The target is an AsnC family transcriptional regulator from Nitrosopumilus sp. b1.

Target sequence: MIGAYVLLNCKKGNEKKITELLKQIKEVKEAQCIDGPYNLIIKLESESKEKLHRVITWKIRKLEDVKATFTLRYDEESDACEDF

Starting nanobody, numbered sequentially along the chain: QVQLQESGGGLEQPGGSLRLSCATSGVTGRIILLGWYRQAPGKQRELVATFYRPNIRIYADFVEGRFTISRDNAKNTVYLQMNGLRPEDTAVYYCHAVIVPRGSSSDYDYWGQGTQVTVSS

Structure prediction before any mutation:
């Protein structure tokens, strides 16, 4: 499985609604509200990078209440549970 | 009081390198995000790279492997190594943190003052 993190900016007040919609997507494994320029961070997992890109482009960016979608990638998942 | 102080910006030629530093102080809680945003004139501020839950490094797609975020916990400093610089990388680079302060049920975001990176065309 290949993973990615995506930062989203959805309309304020809609964070819970958007979180519930995102959790219905198979590839979405985590969703968390945060403060700052983006108000949601999600973790995606899929078999390939191409499938992750399709989920972002066709499922996530098409949500009506999402103002911005930002595709992110990462390079060190193996130490996610350890201190630095 | 949380403070973020950037340094390391400057003028470079295309293909050049810079290393940005962000010293953190006054942190008394849990860091959720710690990293870098940038803002070019007339554009919106955008994520470049950030640590999430200390050990996860997240990069914007436009980085294309040219930048590396790293951290020295003994110095309370996060770095952005910028290689293969292009004119479109010209921007003010801001250190940004999302922190849950000790004793708080809420998170807050914090910004540095910014450091200018200029890549000549």
């Amino acid at each position: 499985m290949i993973g990615a993190y995506v930062l989203l900016n959805c309309k304020k007040g809609n964070e819970k609604k958007i979180t519930e919609l995102l959790k219905q997507i198979k590839e979405v494994k985590e969703a968390q509200c945060i403060d700052g320029p983006y108000n949601l961070i999600i973790k995606l997992e899929s078999e390939s990078k191409e499938k992750l890109h399709r989920v972002i482009t066709w499922k996530i960016r098409k949500l009506e209440d999402v103002k911005a979608t930002f595709t992110l990638r990462y390079d060190e998942e193996s130490d996610a549970c350890e201190d630095f | 009081q949380v403070q973020l102080q950037e340094s390391g910006g400057g003028l470079e030629q295309p293909g050049g390198s810079l290393r940005l530093s962000c010293a953190t102080s006054g942190v008394t809680g849990r860091i959720i995000l710690l990293g870098w945003y940038r803002q070019a004139p007339g554009k919106q501020r955008e994520l470049v790279a950030t640590f999430y839950r200390p050990n996860i490094r997240i990069y914007a797609d436009f980085v294309e492997g040219r930048f590396t975020i790293s951290r020295d916990n003994a110095k309370n400093t996060v770095y952005l190594q910028m290689n293969g610089l292009r004119p479109e990388d010209t921007a003010v680079y801001y250190c940004h943190a999302v922190i849950v302060p000790r004793g708080s049920s809420s998170d807050y975001d914090y910004w540095g003052q910014g450091t200018q990176v200029t890549v000549s065309s």

All structures and binding effects here are computed rather than measured, and they may be mistaken.

## Candidate 1: N55S

The binder's N55, in CDR2, only grazes the target's E76, D79 and A80. Should N55S bind worse than the starting design?

Prediction: No, about the same, so the starting design stays. S55 makes no lasting target contact, which suggests that the asparagine contributes little.

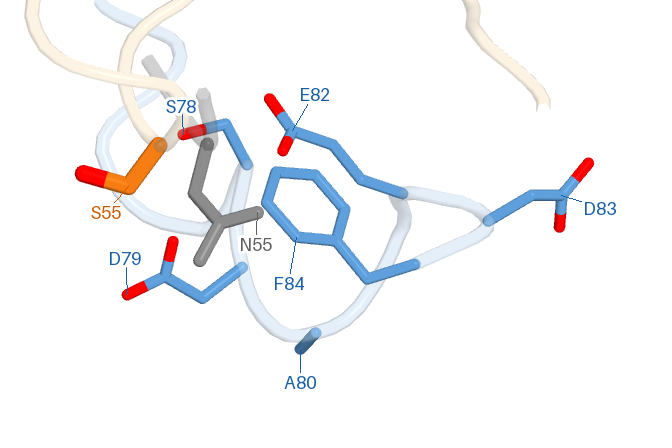
N55S near the target's D79 and A80, with the old side chain gray, the new one orange and target residues blue. In every panel, a dashed line is a polar contact in that particular model; the text counts only contacts that most of the models share.

## Candidate 2: D109H

In CDR3, D109 rests against the target's D35 and G36, close to the negative charge of D35. Does D109H hurt binding?

Prediction: Yes, severely, and the swap is dropped. The binder no longer has a reliable modelled position on the target. Although histidine removes a like-charge pairing, its ring may fit this loop poorly.

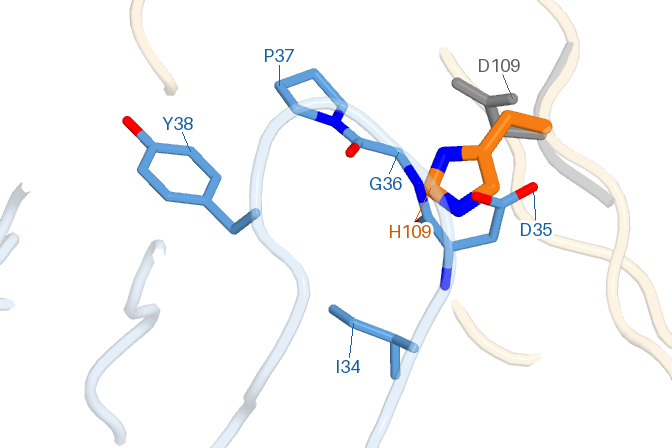
D109H overlaid on the earlier design's pose, beside the target's D35, G36 and P37.

## Candidate 3: V98M

V98, also in CDR3, lightly brushes the target's D35. Is V98M predicted to strengthen or weaken binding?

Prediction: To weaken it greatly, so valine stays. No convincing bound arrangement emerges. One faint contact doesn't explain such a loss, though the longer methionine might crowd the target's loop or disturb CDR3.

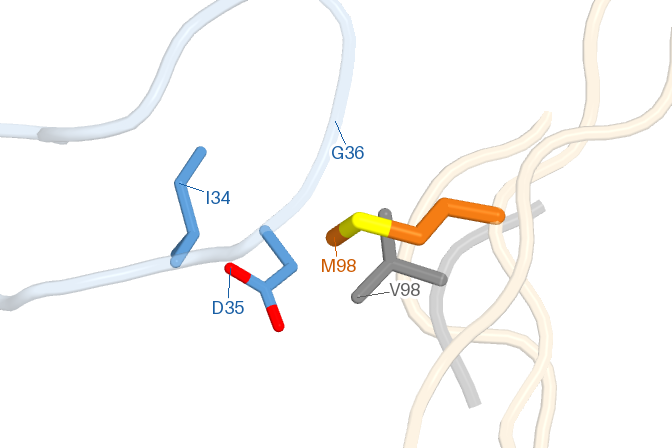
V98M beside the target's I34, D35 and G36.

## Candidate 4: R57A

CDR2's R57 skims the target's strand from R73 to E76. Should R57A go into affinity maturation?

Prediction: It is optional, since binding seems unaffected, and it is not carried forward. A57 still grazes the target's R73 and Y74, while the binder's Y59 loses its backbone hydrogen bond with R73. Neither that bond nor the arginine appears essential here.

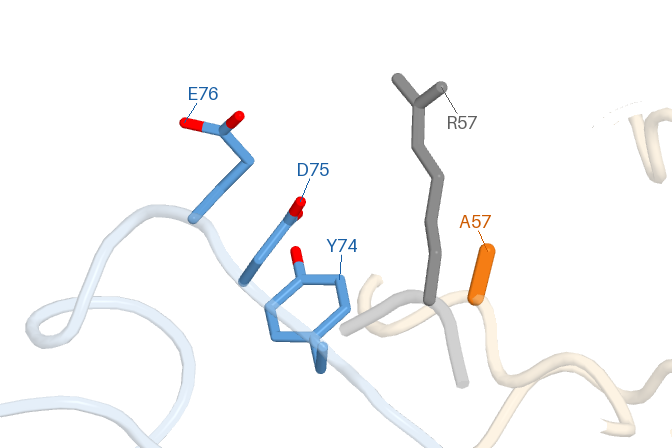
R57A alongside the target's Y74, D75 and E76.

## Candidate 5: Y52F/N55R

In CDR2, Y52 lies against the target's Y5 and I41 and hydrogen-bonds to its Q32, while N55 has only glancing contacts. Does Y52F/N55R damage binding?

Prediction: It doesn't; binding is stable, and the starting design stays. F52 keeps the packing but lacks the hydroxyl that bonds to Q32. R55 meets the target's A80 and makes a backbone hydrogen bond with E77. The ring may matter more than the hydroxyl, or the swaps may offset each other.

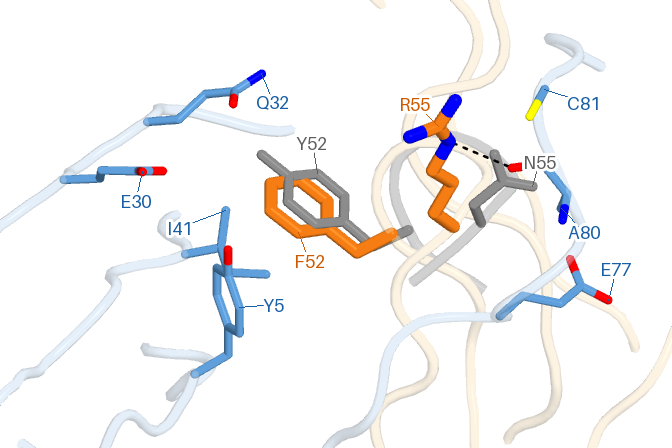
Y52F/N55R with the target's Y5, Q32, I41, E77 and A80.

## Candidate 6: N55S/D107S

CDR3's D107 hydrogen-bonds to the backbone of the target's D35, near its like charge, and N55 sits at the margin of the interface. Does N55S/D107S give the target a stronger partner?

Prediction: No, an equivalent one, and neither swap is kept. S55 forms a backbone hydrogen bond with the target's E77, while S107 only brushes I34 and D35. Serine at 107 probably relieves repulsion at the cost of a hydrogen bond.

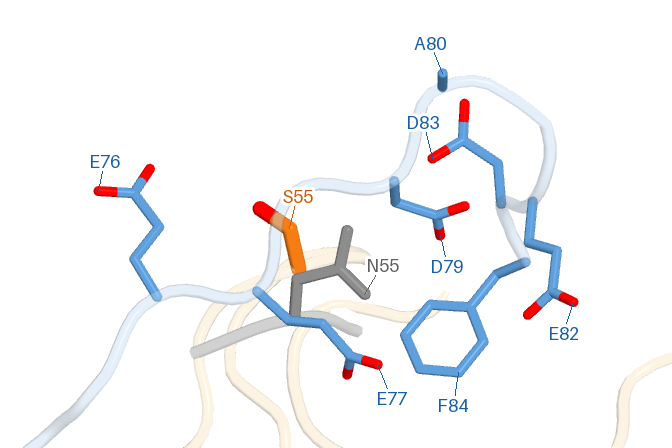
The N55S swap of this pair, near the target's E76, E77 and D79.

## Candidate 7: Y59L

CDR2's Y59 lies against the target's R73, and their backbones share a hydrogen bond. Should Y59L bind worse than the best design so far?

Prediction: Yes, worse, so tyrosine stays. The model cannot place this variant with confidence. Leucine offers the same backbone groups, so the loss probably traces to the ring, which may support the arginine or the binder's own strand.

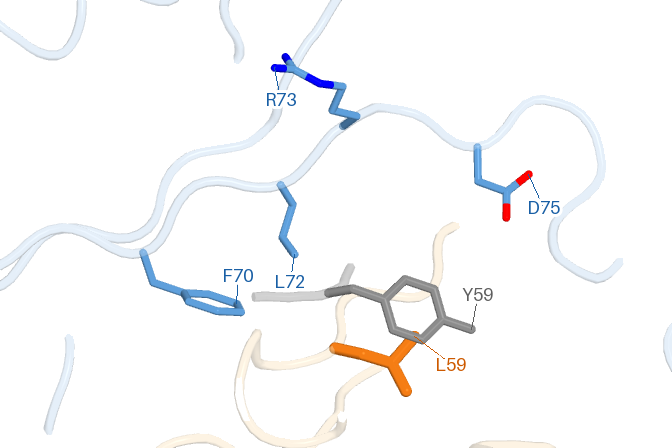
Y59L near the target's F70, L72 and R73.

## Candidate 8: D107N

The binder's D107 bonds to the backbone of the target's D35, with the two acidic side chains close together. Does D107N hurt binding?

Prediction: No, it helps, and this becomes the best design so far. N107 hydrogen-bonds to the backbone of both C33 and D35 of the target and nestles against I34. Serine also removed the charge, with no gain in its paired test, so the advantage probably lies in a neutral amide that can both donate and accept hydrogen bonds.

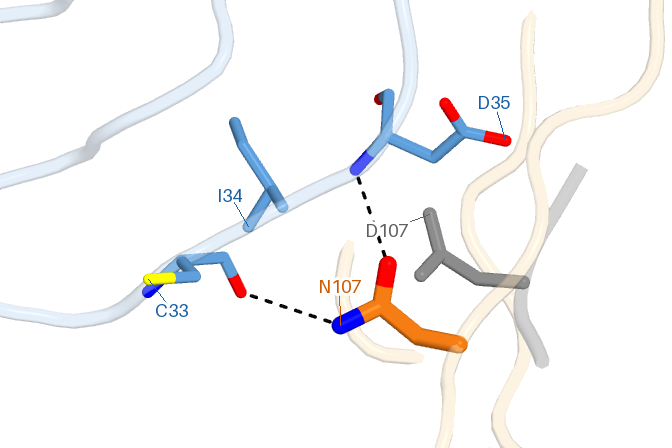
D107N beside the target's C33, I34 and D35.

## Candidate 9: L34M/I56V

On the design carrying D107N, CDR1's L34 touches the target's F84, and CDR2's I56 sits against Y5 and R73. Is L34M/I56V predicted to strengthen or weaken binding?

Prediction: Neither; binding stays about the same, and the pair is set aside. M34 has no persistent target contact, and V56 packs against the target's Y5 and Y74. The binder's L47 and I58 pick up the target's L72, while other contacts with T71 and F84 disappear, so gains and losses may balance.

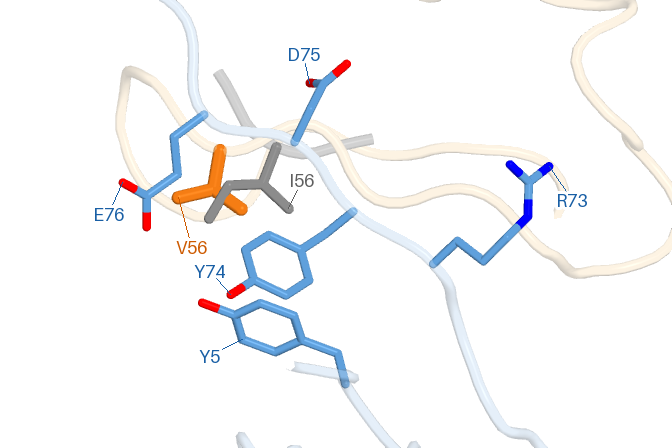
The I56V swap of this pair, with the target's Y5, R73 and Y74.

## Candidate 10: N55S

With D107N in place, the binder's N55 just reaches the target's D75 and S78. Should N55S go into affinity maturation in this setting?

Prediction: It is optional; binding again seems unaffected, and N55 stays. S55 grazes the target's D75 and E77, apparently exchanging one faint set of contacts for another.

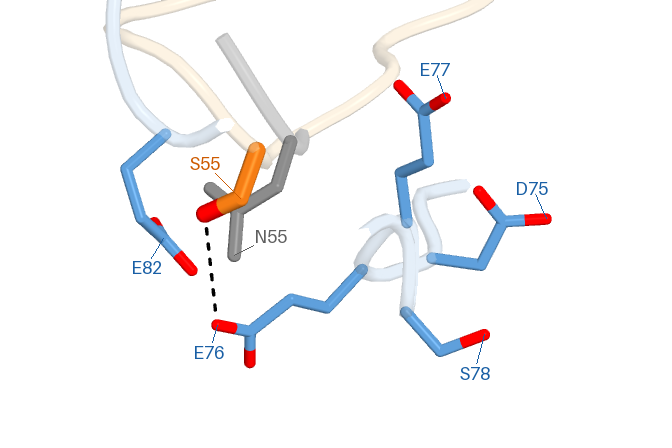
N55S near the target's D75, E77 and S78.

## Candidate 11: N55D

The same lightly engaged N55 lies near the target's acidic tail. Does N55D damage binding?

Prediction: It doesn't; binding is stable, and the swap is not kept. D55 holds no regular target contact, and the binder's R71 loses touch with the target's F84. Serine, arginine and aspartate have all been tolerated, suggesting that this side chain is largely exposed to solvent.

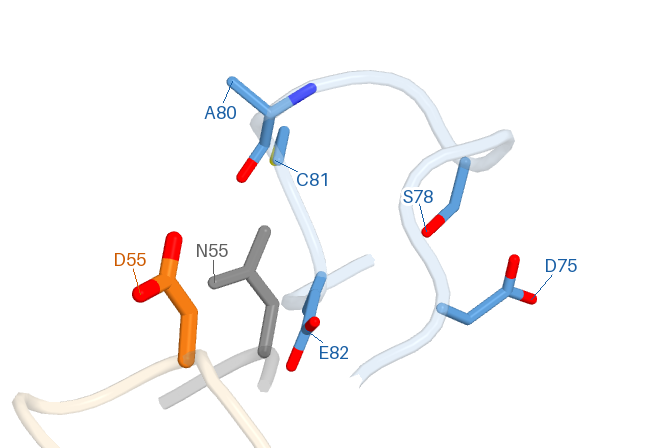
N55D near the target's D75, S78 and E82.

## Candidate 12: I31Y/P54A

CDR1's I31 rests on the target's F84, and CDR2's P54 brushes E82. Does I31Y/P54A give the target a stronger partner?

Prediction: No, an equivalent one, so the best design so far is unchanged. Y31 makes no lasting contact, and A54 only grazes F84. The binder's N55 gains a backbone hydrogen bond with the target's E77, while its L33 leaves the target's I34. Contacts with the tip of the tail seem dispensable.

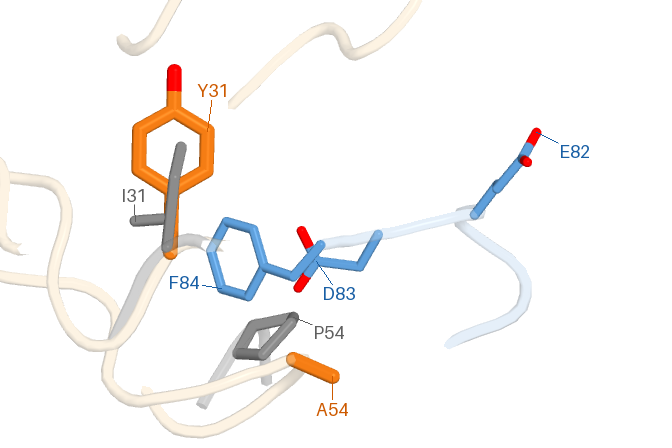
I31Y/P54A near the target's E82, D83 and F84.

## Candidate 13: D109K

The binder's D109 still lies against the target's D35 and G36, with a backbone hydrogen bond to D35 and their like charges close. Should D109K bind worse than the best design so far?

Prediction: Yes, far worse, and aspartate stays. No dependable bound structure is found, although lysine could in principle pair with D35. Given the histidine result, the short aspartate's fit or its role in shaping CDR3 probably outweighs any repulsion.

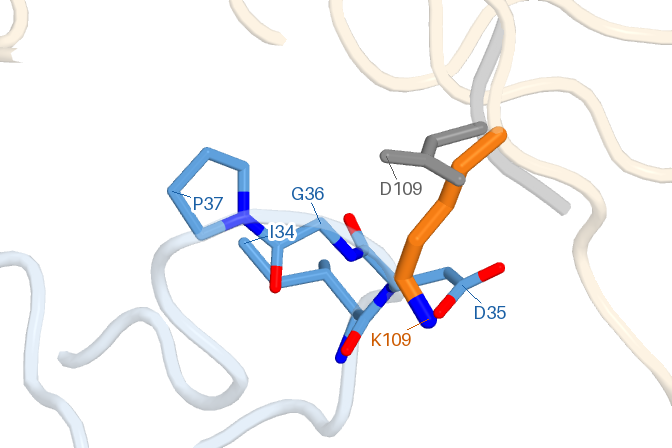
D109K overlaid on the earlier design's pose, beside the target's I34, D35 and G36.

## Candidate 14: I56R

CDR2's I56 packs against the target's Y5 and R73. Does I56R hurt binding?

Prediction: No, binding is essentially unchanged, and the swap is left out. R56 hydrogen-bonds to the target's Y5 and lies against Y5 and Y74, but approaches the positive K43. The binder's R53 takes over from Y52 in bonding to the target's Q32 and loses its salt bridge with E30. These changes may cancel.

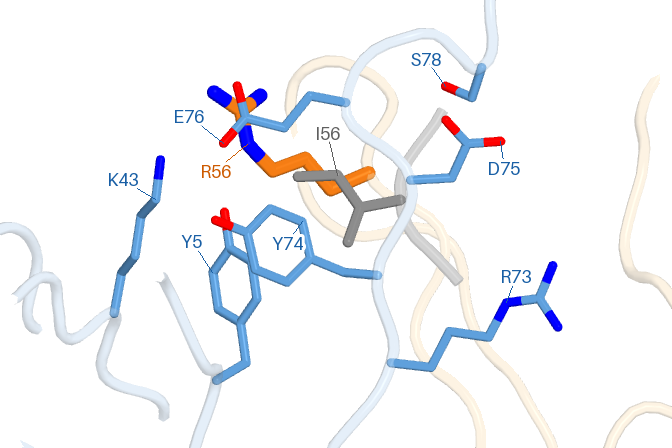
I56R among the target's Y5, K43 and Y74.

## Candidate 15: P54Y

The binder's P54 makes only passing contact with the target's E82. Is P54Y predicted to strengthen or weaken binding?

Prediction: Neither; binding stays about the same, and proline remains. Y54 lies against the target's E82 and D83, and the binder's N55 and R57 engage E77. Extra contact with a probably flexible tail seems to buy little.

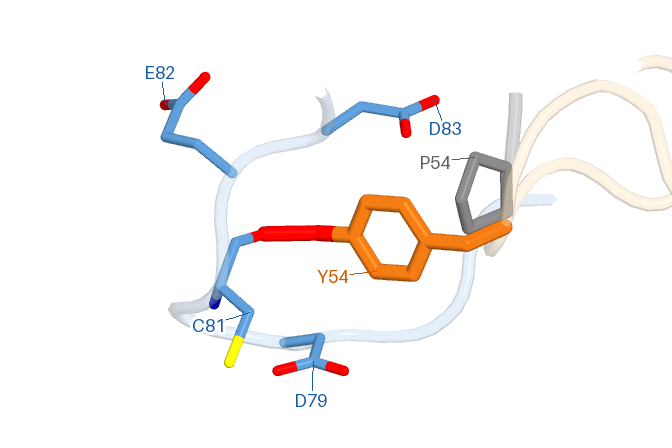
P54Y beside the target's E82 and D83.

## Candidate 16: I56T/S104A

I56 sits against the target's Y5 and R73, while CDR3's S104 has no regular target contact. Should I56T/S104A go into affinity maturation?

Prediction: Yes; it seems to boost binding, and both swaps join D107N in the best design so far. T56 packs against the target's Y5 and Y74, and A104 stays clear of the target. The binder's L47 gains the target's L72, and F51 and N55 engage E77, though Y52 loses its bond to Q32. Valine made the same contacts at 56 without a gain, so threonine's hydroxyl or an effect of alanine on CDR3 may be responsible. Neither swap is tested alone.

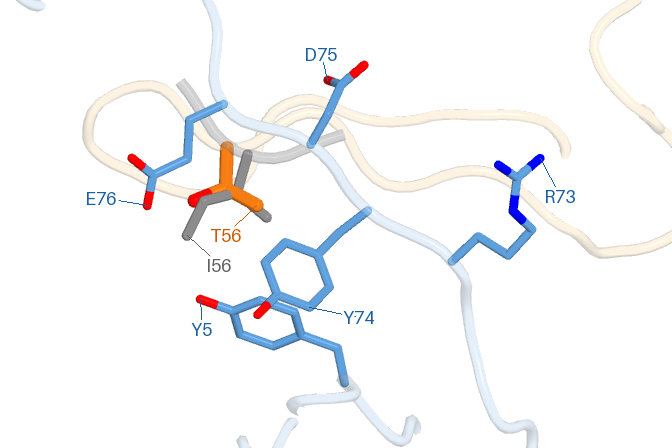
The I56T swap of this pair, with the target's Y5, R73 and Y74.

## Candidate 17: I58L

CDR2's I58 fits against the target's Y5 and L72. Does I58L damage binding?

Prediction: It doesn't; binding improves greatly, making this the best design so far. L58 touches the same two residues. Elsewhere, the binder's D61 forms a salt bridge with the target's R73, its I32 meets Q32, and its R71 meets E77. Leucine branches farther from the backbone than isoleucine, which may suit this hydrophobic patch and seat the whole binder better.

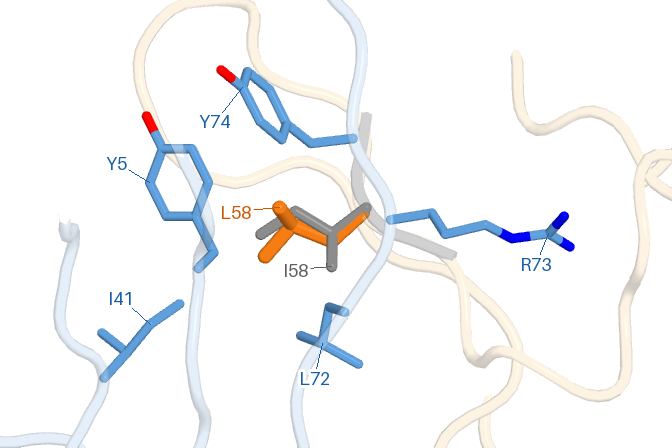
I58L with the target's Y5, I41 and L72.

## Candidate 18: F51L

On the design now carrying I58L, CDR2's F51 lies against the target's E77. Does F51L give the target a stronger partner?

Prediction: No, a weaker one, so phenylalanine stays. L51 makes no lasting target contact, the binder's N55 loses its hydrogen bonds with E77, and its Y37 leaves the target's Y38. New contacts with the target's F70 apparently fail to compensate. The ring may help hold CDR2 against the target.

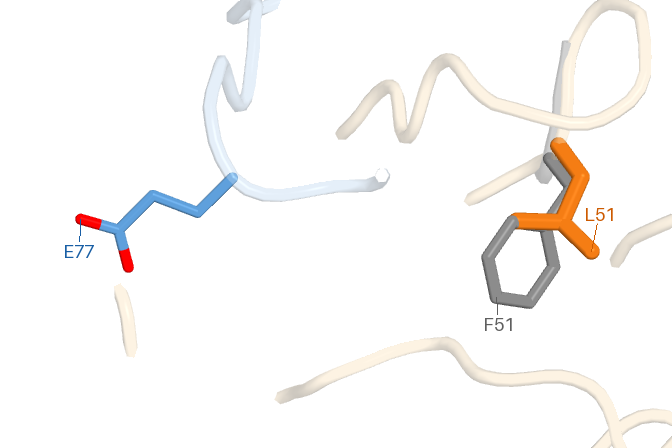
F51L beside the target's E77.

## What this target wants

The best design overall is candidate 17, carrying I56T/I58L/S104A/D107N, and it is predicted to bind far better than the starting design.

Final sequence: QVQLQESGGGLEQPGGSLRLSCATSGVTGRIILLGWYRQAPGKQRELVATFYRPNTRLYADFVEGRFTISRDNAKNTVYLQMNGLRPEDTAVYYCHAVIVPRGASSNYDYWGQGTQVTVSS

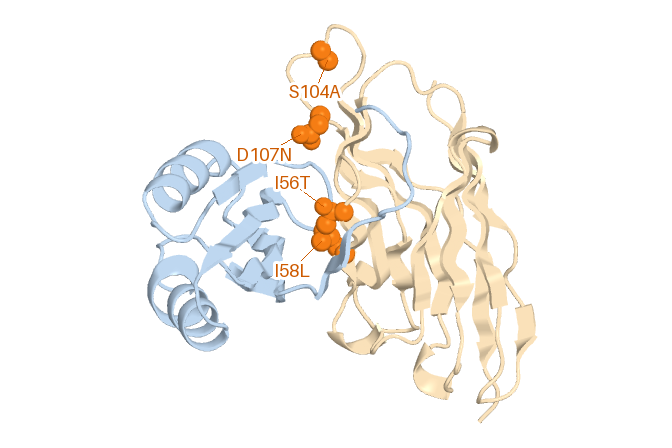
The whole final complex, with the target pale blue, the binder pale orange and side chains that differ from the start as orange spheres.

The predictions favor hydrophobic cover for the target's Y5, L7, I41 and L72, supplied by the binder's L47, an aromatic ring at 52 and especially leucine at 58. Threonine at 56 sits beside them, though its benefit is seen only together with S104A. The binder's N55, R57 and Y59 pair backbone to backbone with the target's E77, D75 and R73, and aromatic side chains are preferred to leucine at 51 and 59. Salt bridges from the binder's R53, R57, D61 and R71 reach the target's E30, D75, R73 and E77, respectively, although R57 was replaceable early on.

At the target's C33 to Y38 stretch, the predictions favor a neutral amide at binder position 107, valine at 98 and aspartate at 109, with the framework's Y37 and W111 against the target's P37. They argue against methionine at 98 and histidine or lysine at 109, however appealing it looks to remove a like-charge pair. Varying positions 54 and 55, or adding contacts with the tip of the target's tail, brings little predicted gain.